# Binder notes: a three-helix minibinder on a superoxide dismutase

## The starting design and how it sits

The target is superoxide dismutase from a Marinimicrobia bacterium, possibly one domain of it. Enzymes of this family dispose of superoxide radicals. Every structure and every ranking on this page is computed, not measured, so the binding effects described here are predictions.

Target sequence: MKKYLTILIFLFSFNAIYSHCQVPCGIYDDAMRIVILQEDFKTIKKAMKEINSLSTMKDGQSLNQLNRWVTTKDQHSTNIQRVVSDYFMTQRVKEKNSHYIDQLKYLHQILVYAMKSKQSVDEKNVNNGLKYIEDFSKVYFDEHGLEHLRKMSE

Starting binder, 65 residues: QRRRRRRRLRRVKRQVLRLARRASRRTGITVRLARRIVRYAEELDTERALRLLYQYRDYIRAVLQ

Predicted complex (target, then binder):
């Protein structure tokens, strides 16, 4: 019983952290969150390719590996949804921001394509998700933040 | 104190690369991103570098669970 409660507290701690860092510190943290979203989508795309390759096979090992790729795809899609909804949409998008509507629109589209990436193995959903992350970044970061994002990502 | 933080930075960089290699074998994440994050951390002061590497390490650890 203590182990279950400890695990639950641990999960809440990771999800509830709100940064009070100065602007340069916050920019690094937010840029890394974007890089992680991009890595999540790229991993989903890899999983889709593996699922499509394995789906024509009937042997037990292939079916086991296919199931692991489906689980991986779902876990990474869920992480995208969690970060977008729990952090960006609820804590970072501010109504008084001059880009408020665009930020909200692009974040919603990222959520939609994360959901569609759970529901299918169509790589176009990943490509669309990545496009909307780029669109969001352009209306969320200033030039300094975009430079940090560029340096961390490929 | 500064020397101790630089040793910690070197240890965390190695840890990130080891974990990324393990995660790459299980999932589609690439060691290339881990290497780029480590290189970028070297352009930052030690406090920011550690913060960046810990953030990425936590992601890799979650992937490995």
């Amino acid at each position: 019983m203590k182990k279950y409660l400890t695990i639950l507290i641990f999960l809440f701690s990771f999800n509830a952290i709100y940064s009070h860092c100065q602007v340069p510190c916050g920019i690094y943290d937010d840029a890394m969150r974007i890089v992680i979203l991009q890595e999540d989508f790229k991993t989903i795309k890899k999983a889709m390719k593996e699922i499509n390759s394995l789906s024509t096979m009937k042997d037990g090992q292939s079916l086991n590996q296919l199931n692991r790729w489906v689980t991986t795809k779902d876990q990474h899609s869920t992480n995208i949804q969690r970060v977008v909804s729990d952090y960006f949409m609820t804590q970072r998008v501010k109504e008084k921001n001059s880009h408020y509507i665009d930020q909200l629109k692009y974040l919603h589209q990222i959520l939609v394509y994360a959901m569609k990436s759970k529901q299918s193995v169509d790589e176009k959903n990943v490509n669309n998700g990545l496009k909307y992350i780029e669109d969001f970044s352009k209306v969320y970061f200033d030039e300094h933040g975009l430079e940090h994002l560029r340096k961390m990502s490929e | 104190q500064r020397r101790r933080r630089r040793r910690r930075l070197r240890r965390v960089k190695r840890q990130v690369l080891r974990l990324a290699r393990r995660a790459s074998r299980r999932t589609g994440i690439t060691v290339r991103l881990a290497r780029r994050i480590v290189r970028y951390a070297e352009e930052l002061d030690t406090e920011r570098a550690l913060r960046l590497l810990y953030q990425y390490r936590d992601y890799i650890r979650a992937v490995l669970q």

The binder is a bundle of three helices. In the starting model, helix 2, helix 3 and the loop between helices 1 and 2 face a mostly helical surface of the target.

In that first loop, the binder's T27 rests against the target's T72, I29 sits against E39 and T43, and the backbone of T30 hydrogen-bonds to E39. The binder's R26 lies near the target's R68, a pairing of like charges. Along helix 2, L33 and I37 meet the target's V35, E39, M32 and M152, while R36 lies along M152, S153 and E154. Y40 hydrogen-bonds to H148, and E43 forms a salt bridge with K151. On helix 3, R51 pairs with D29, Q55 hydrogen-bonds to the backbone of D29, L52 and Y56 cover M32, and Y59 hydrogen-bonds to D40. V63 touches H76.

Each variant below is compared with the parent, meaning the best-ranked design so far. "Higher" and "lower" refer to predicted binding.

## The first loop and the turn between helices 2 and 3

The first variant is G28A, in the loop between helices 1 and 2. It is predicted to rank higher than the starting design, and it becomes the parent. G28 makes only slight contact with the target's E39, T43, K46 and W69. A28 rests against K42 and T43, and its backbone hydrogen-bonds to T43. Nearby, the backbones of S24 and T27 gain hydrogen bonds to K46, and T27 moves from T72 to T43. The T30 backbone bond to E39 and the L33 contact with V35 disappear. A likely reason for the gain is that a small methyl group adds contact without demanding much room.

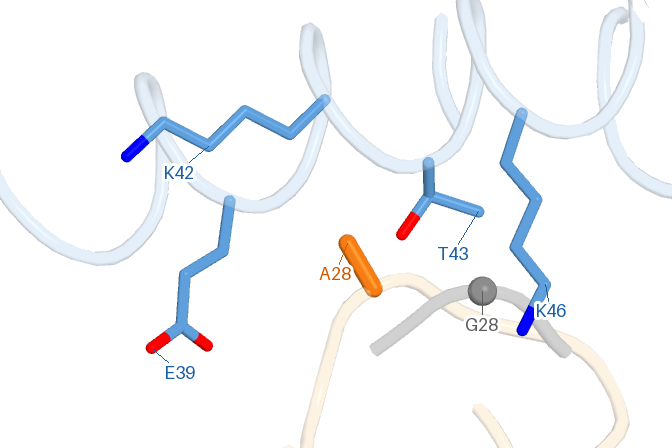
Close-up of G28A, with the old side chain in gray, the new one in orange and the target's E39, K42, T43 and K46 in blue. Throughout, dashed lines are the polar contacts of just the one model drawn; the text goes by what most predictions agree on, which may be fewer bonds.

Next comes L44Q, in the turn between helices 2 and 3. The variant is predicted to rank far lower, and the parent stays. L44 lies against the target's Y28. With Q44 the modelled placement is too uncertain to read any contacts from. Exchanging a greasy side chain for a polar one beside an aromatic ring probably costs hydrophobic contact.

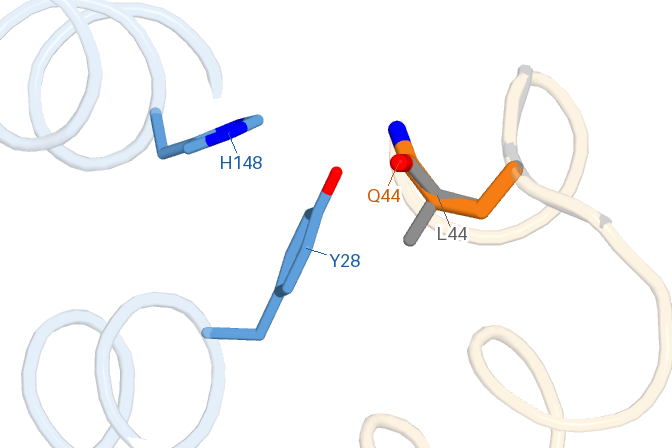
Close-up of L44Q, with the variant laid onto the parent's pose and the target's Y28 and H148 drawn.

R25P returns to the first loop, just after helix 1. This substitution ranks higher in the predictions and is carried forward, so the parent now holds both A28 and P25. R25 only grazes the target's K46 and W69, whereas the backbone of P25 hydrogen-bonds to K46. Removing a positive charge from beside a lysine may also help.

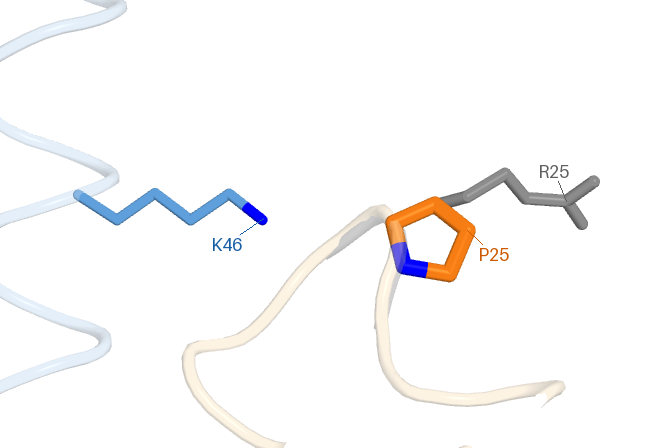
Close-up of R25P, with the target's K46 drawn.

L44Q is then tried again, this time on the updated parent. Once more the predicted ranking falls far lower, and the parent is unchanged. Here L44 has no steady contact with the target to lose, and the variant again lacks a reliable modelled placement. The contacts therefore don't explain the drop; a role for L44 within the binder itself is possible but not shown.

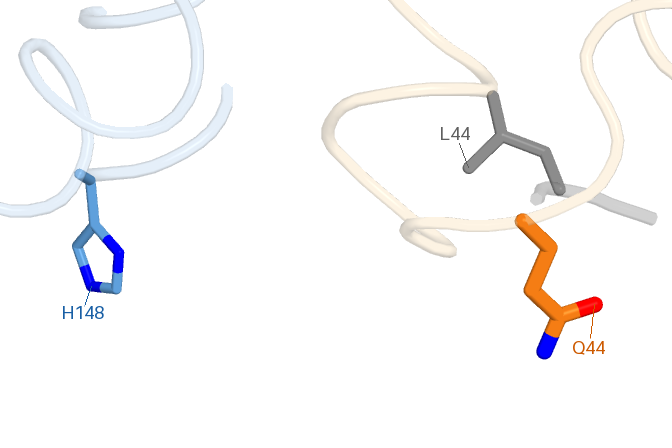
Close-up of L44Q on the updated parent, with the target's H148 drawn.

A28N puts a larger, polar side chain at position 28. It ranks far lower by prediction, and A28 is kept. N28 does find partners, hydrogen-bonding to the target's D40 and touching H76. In exchange, the contacts of A28 with K42 and T43 go, as do the P25 backbone bond to K46, the I37 contact with M32 and a hydrogen bond from Y56 to E39. One new polar contact apparently does not repay those losses.

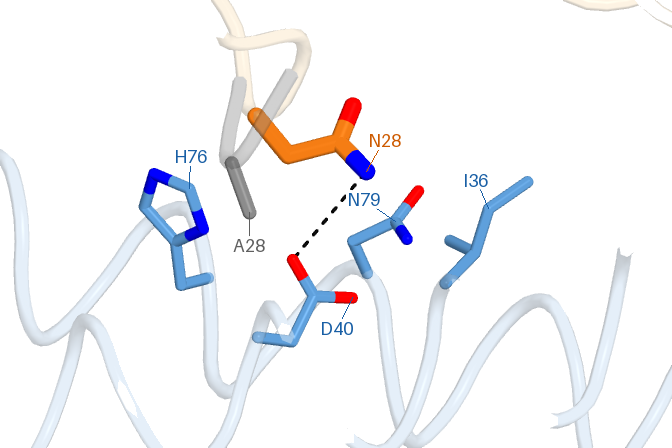
Close-up of A28N, with the parent binder laid onto the new pose and the target's I36, D40, H76 and N79 drawn.

A28K tests a long, charged side chain at the same position. The variant is expected to bind far less well, ranking far lower than the parent, which stays as it is. The modelled placement is too unsure to show where K28 goes. The target's K42 and K46 lie close to this loop, so repulsion between positive charges is a plausible contributor, along with the added size.

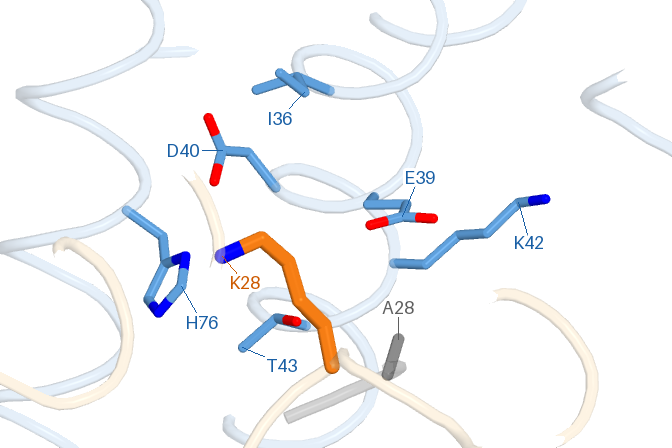
Close-up of A28K, with the variant laid onto the parent's pose and the target's I36, E39, D40, K42, T43 and H76 drawn.

## Helix 3, facing D40

Y59N replaces an aromatic residue on helix 3 with a small polar one. Its predicted rank is far lower, and Y59 remains in the parent. Y59 lies against the target's I36, E39 and D40 and hydrogen-bonds to D40. No dependable placement emerges for N59, which has no ring to cover the same patch.

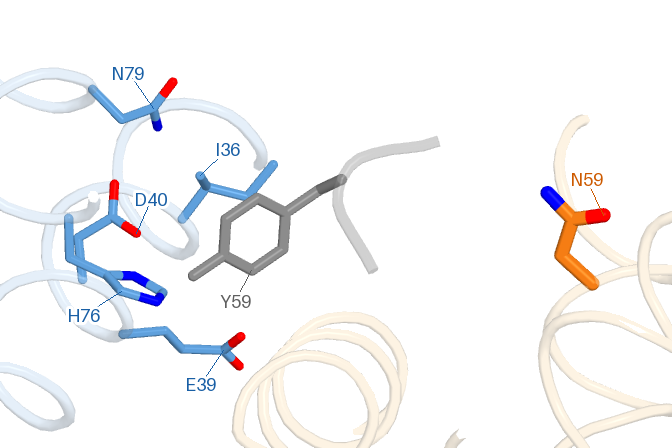
Close-up of Y59N, with the variant laid onto the parent's pose and the target's I36, E39, D40, H76 and N79 drawn.

Y59F keeps the ring and removes only the hydroxyl. Even so, the variant ranks far lower in the computed comparison, and the parent is retained. F59 still touches I36 but loses E39 and D40, including the hydrogen bond to D40. The Q55 bond to the backbone of D29 is lost too. Since the ring alone does not hold the ranking, the hydroxyl appears to matter here.

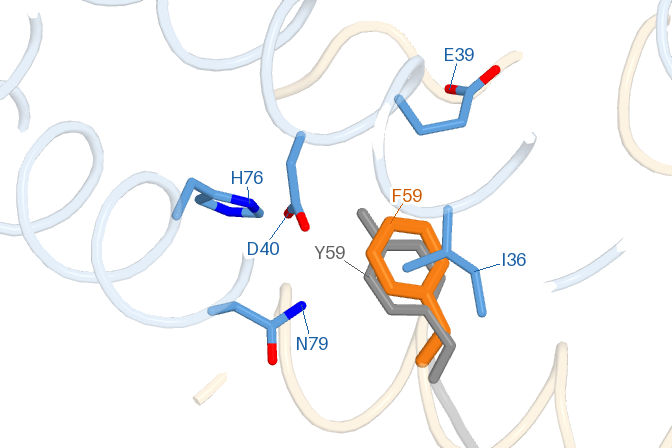
Close-up of Y59F, with the target's I36, E39, D40, H76 and N79 drawn.

## Helix 1's end and the first loop again

R26L removes the binder's positive charge near the target's R68. The prediction places it far lower than the parent, so R26 stays. L26 makes only light contact with R68 and W69, and L52 on helix 3 loses its contact with M152. Relieving a like-charge pairing might be expected to help, and the listed contacts give no clear reason why it doesn't.

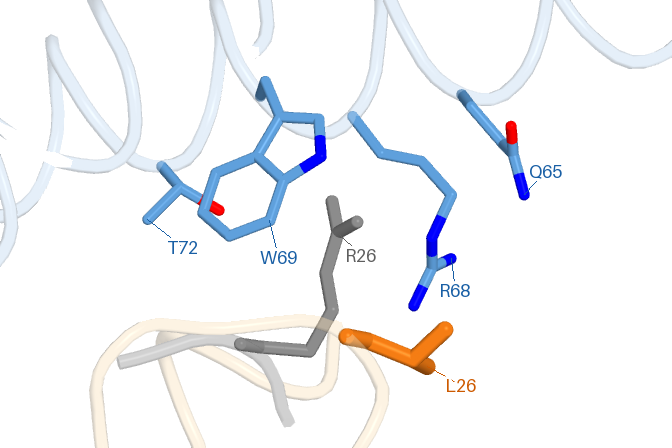
Close-up of R26L, with the target's Q65, R68, W69 and T72 drawn.

S24D introduces an acid at the end of helix 1. It is predicted to rank far lower, leaving the parent in place. The S24 backbone bonds to K46, but D24 has no steady contact with the target. The whole pose shifts: P25 and T27 also lose their backbone bonds to K46, while I37 gains M152, Y56 gains I36 and Y59 gains a hydrogen bond to N79. An acid near a lysine sounds favorable, yet no salt bridge forms in the model, and the gains elsewhere do not make up the difference.

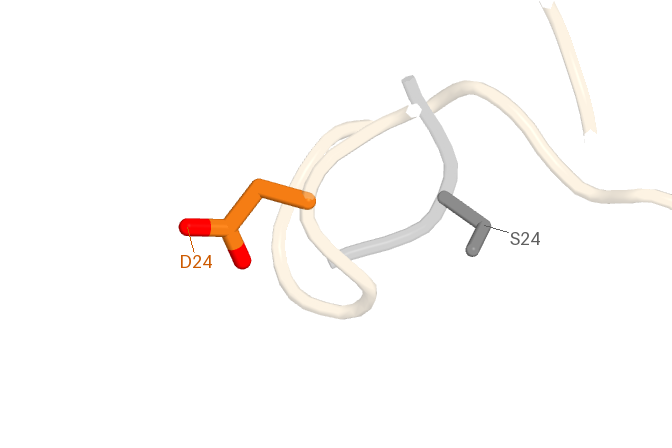
Close-up of S24D, with the parent binder laid onto the new pose and no target residue near enough to be drawn.

T27Q lengthens a side chain in the same loop. The variant falls far lower in predicted rank, and T27 is kept. T27 rests against T43 and its backbone bonds to K46; Q27 merely brushes H76. The backbone bonds of S24 to K46 and A28 to T43 vanish as well. The longer side chain probably does not fit where the compact threonine does.

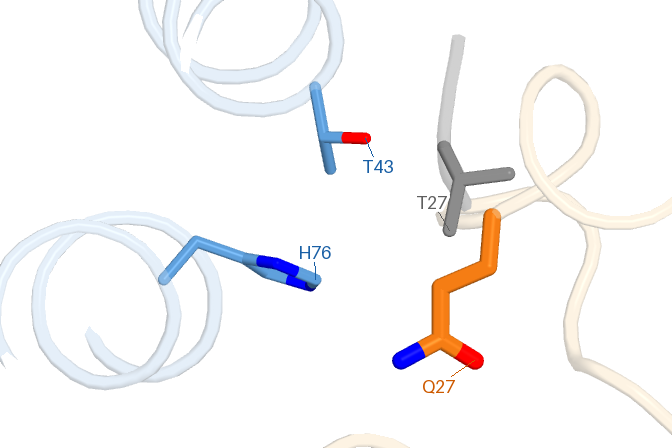
Close-up of T27Q, with the target's T43 and H76 drawn.

## Across helix 2, the first loop and helix 3

R36A trims a long side chain on helix 2 to a methyl group. It ranks lower by prediction, and the parent carries on with R36. In the parent, the R36 side chain hydrogen-bonds to the backbone of the target's K151 and E154 and lies against E154. A36 has only faint contact with K151, M152 and E154, being too short and nonpolar to replace those bonds.

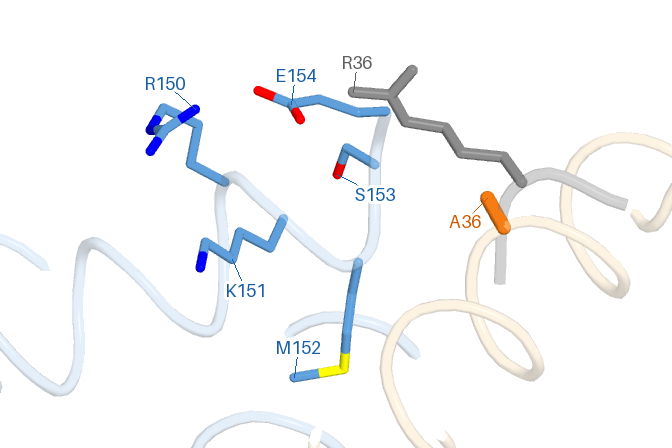
Close-up of R36A, with the target's R150, K151, M152, S153 and E154 drawn.

R26W places a large aromatic side chain near R68. Its computed rank is far lower, and R26 is retained. The placement of W26 is not reliable enough to interpret, so the cause stays open.

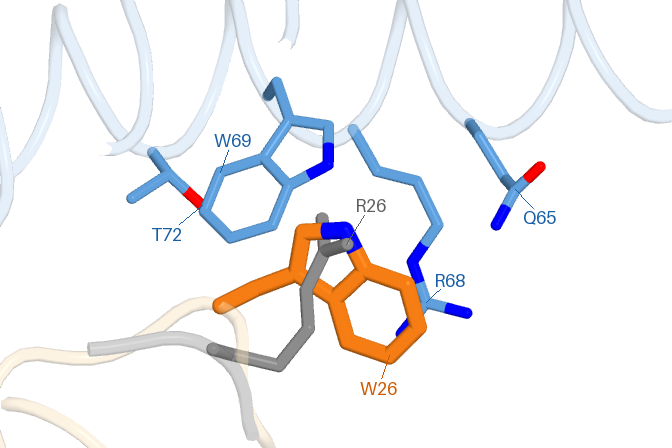
Close-up of R26W, with the target's Q65, R68, W69 and T72 drawn.

I37F enlarges a hydrophobic residue in the middle of helix 2. This one is predicted to rank far lower, and I37 stays. F37 actually touches more of the target, adding V35 and M152 to M32. Elsewhere the P25 backbone bond to K46, the salt bridge from E43 to K151 and the Q55 bond to D29 are all lost. The bulkier ring may gain local contact at the expense of the surrounding fit.

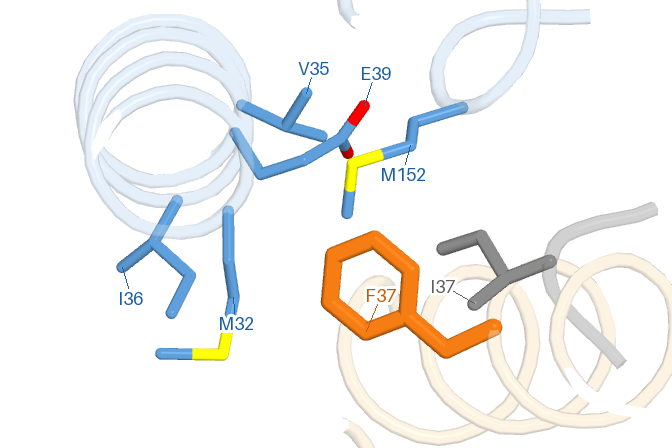
Close-up of I37F, with the target's M32, V35, I36, E39 and M152 drawn.

R26Y offers a ring with a hydroxyl at position 26. The variant ranks lower in the predictions, and the parent is unchanged. Y26 makes no more than glancing contact with the target's T43, K46, W69 and T72, so it gains little for giving up the arginine, whose own benefit the contacts leave unexplained.

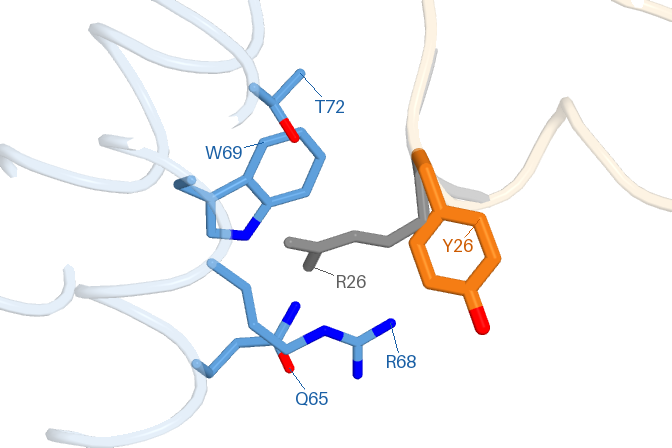
Close-up of R26Y, with the target's Q65, R68, W69 and T72 drawn.

Q55N shortens a polar side chain on helix 3. It is predicted to rank lower, and Q55 is kept. Both residues touch M32, but only Q55 hydrogen-bonds to the backbone of D29. Asparagine has the same amide group on a shorter side chain, so reach is the likely difference.

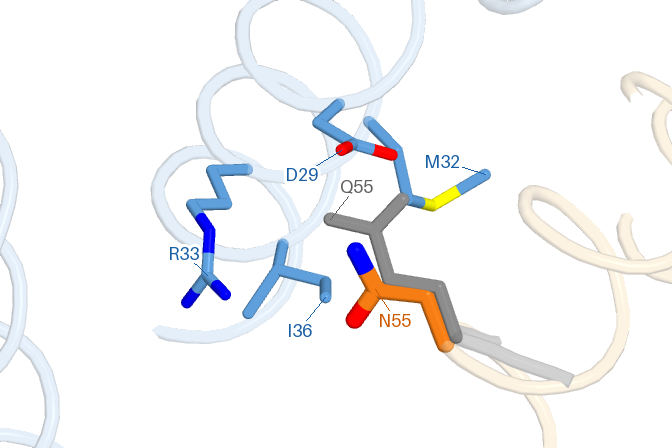
Close-up of Q55N, with the target's D29, M32, R33 and I36 drawn.

## The final design

The best design is the starting binder with R25P + G28A, and it is predicted to rank far higher than the start. Each substitution ranks higher when added in turn, though R25P is tested only with A28 already present.

Final sequence: QRRRRRRRLRRVKRQVLRLARRASPRTAITVRLARRIVRYAEELDTERALRLLYQYRDYIRAVLQ

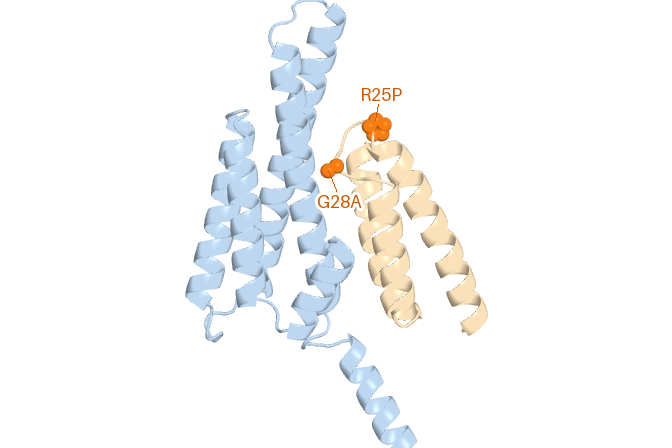
The whole final complex, with the target in pale blue, the binder in pale orange and the side chains that differ from the start as orange spheres.

## What this target wants from a binder

The predictions favor a compact first loop whose backbone can reach the target. S24, P25 and T27 bond to K46 this way, and A28 to T43. At position 28, alanine ranks above glycine, asparagine and lysine, which favors a small nonpolar side chain. Threonine is preferred to glutamine at 27, and serine to aspartate at 24. Proline ranks above arginine at 25, the only comparison there.

Helix 3 needs precise polar contacts. Position 59 calls for both the ring and the hydroxyl of tyrosine, facing D40, and position 55 for the reach of glutamine to the backbone of D29. On helix 2, the predictions favor a long side chain such as arginine at 36, able to bond to the backbone near K151 and E154, and isoleucine rather than the bulkier phenylalanine at 37, against M32.

Two preferences lack a clear explanation. Arginine at 26 outranks leucine, tryptophan and tyrosine despite lying near R68, and leucine at 44 outranks glutamine even without steady target contact. Y40 on H148, E43 with K151, R51 with D29 and V63 on H76 also belong to the modelled interface, but no substitution tests them directly.

What to avoid, as far as these predictions go, is bulk or added charge in the first loop, and any trade of an established hydrogen bond for extra surface contact elsewhere.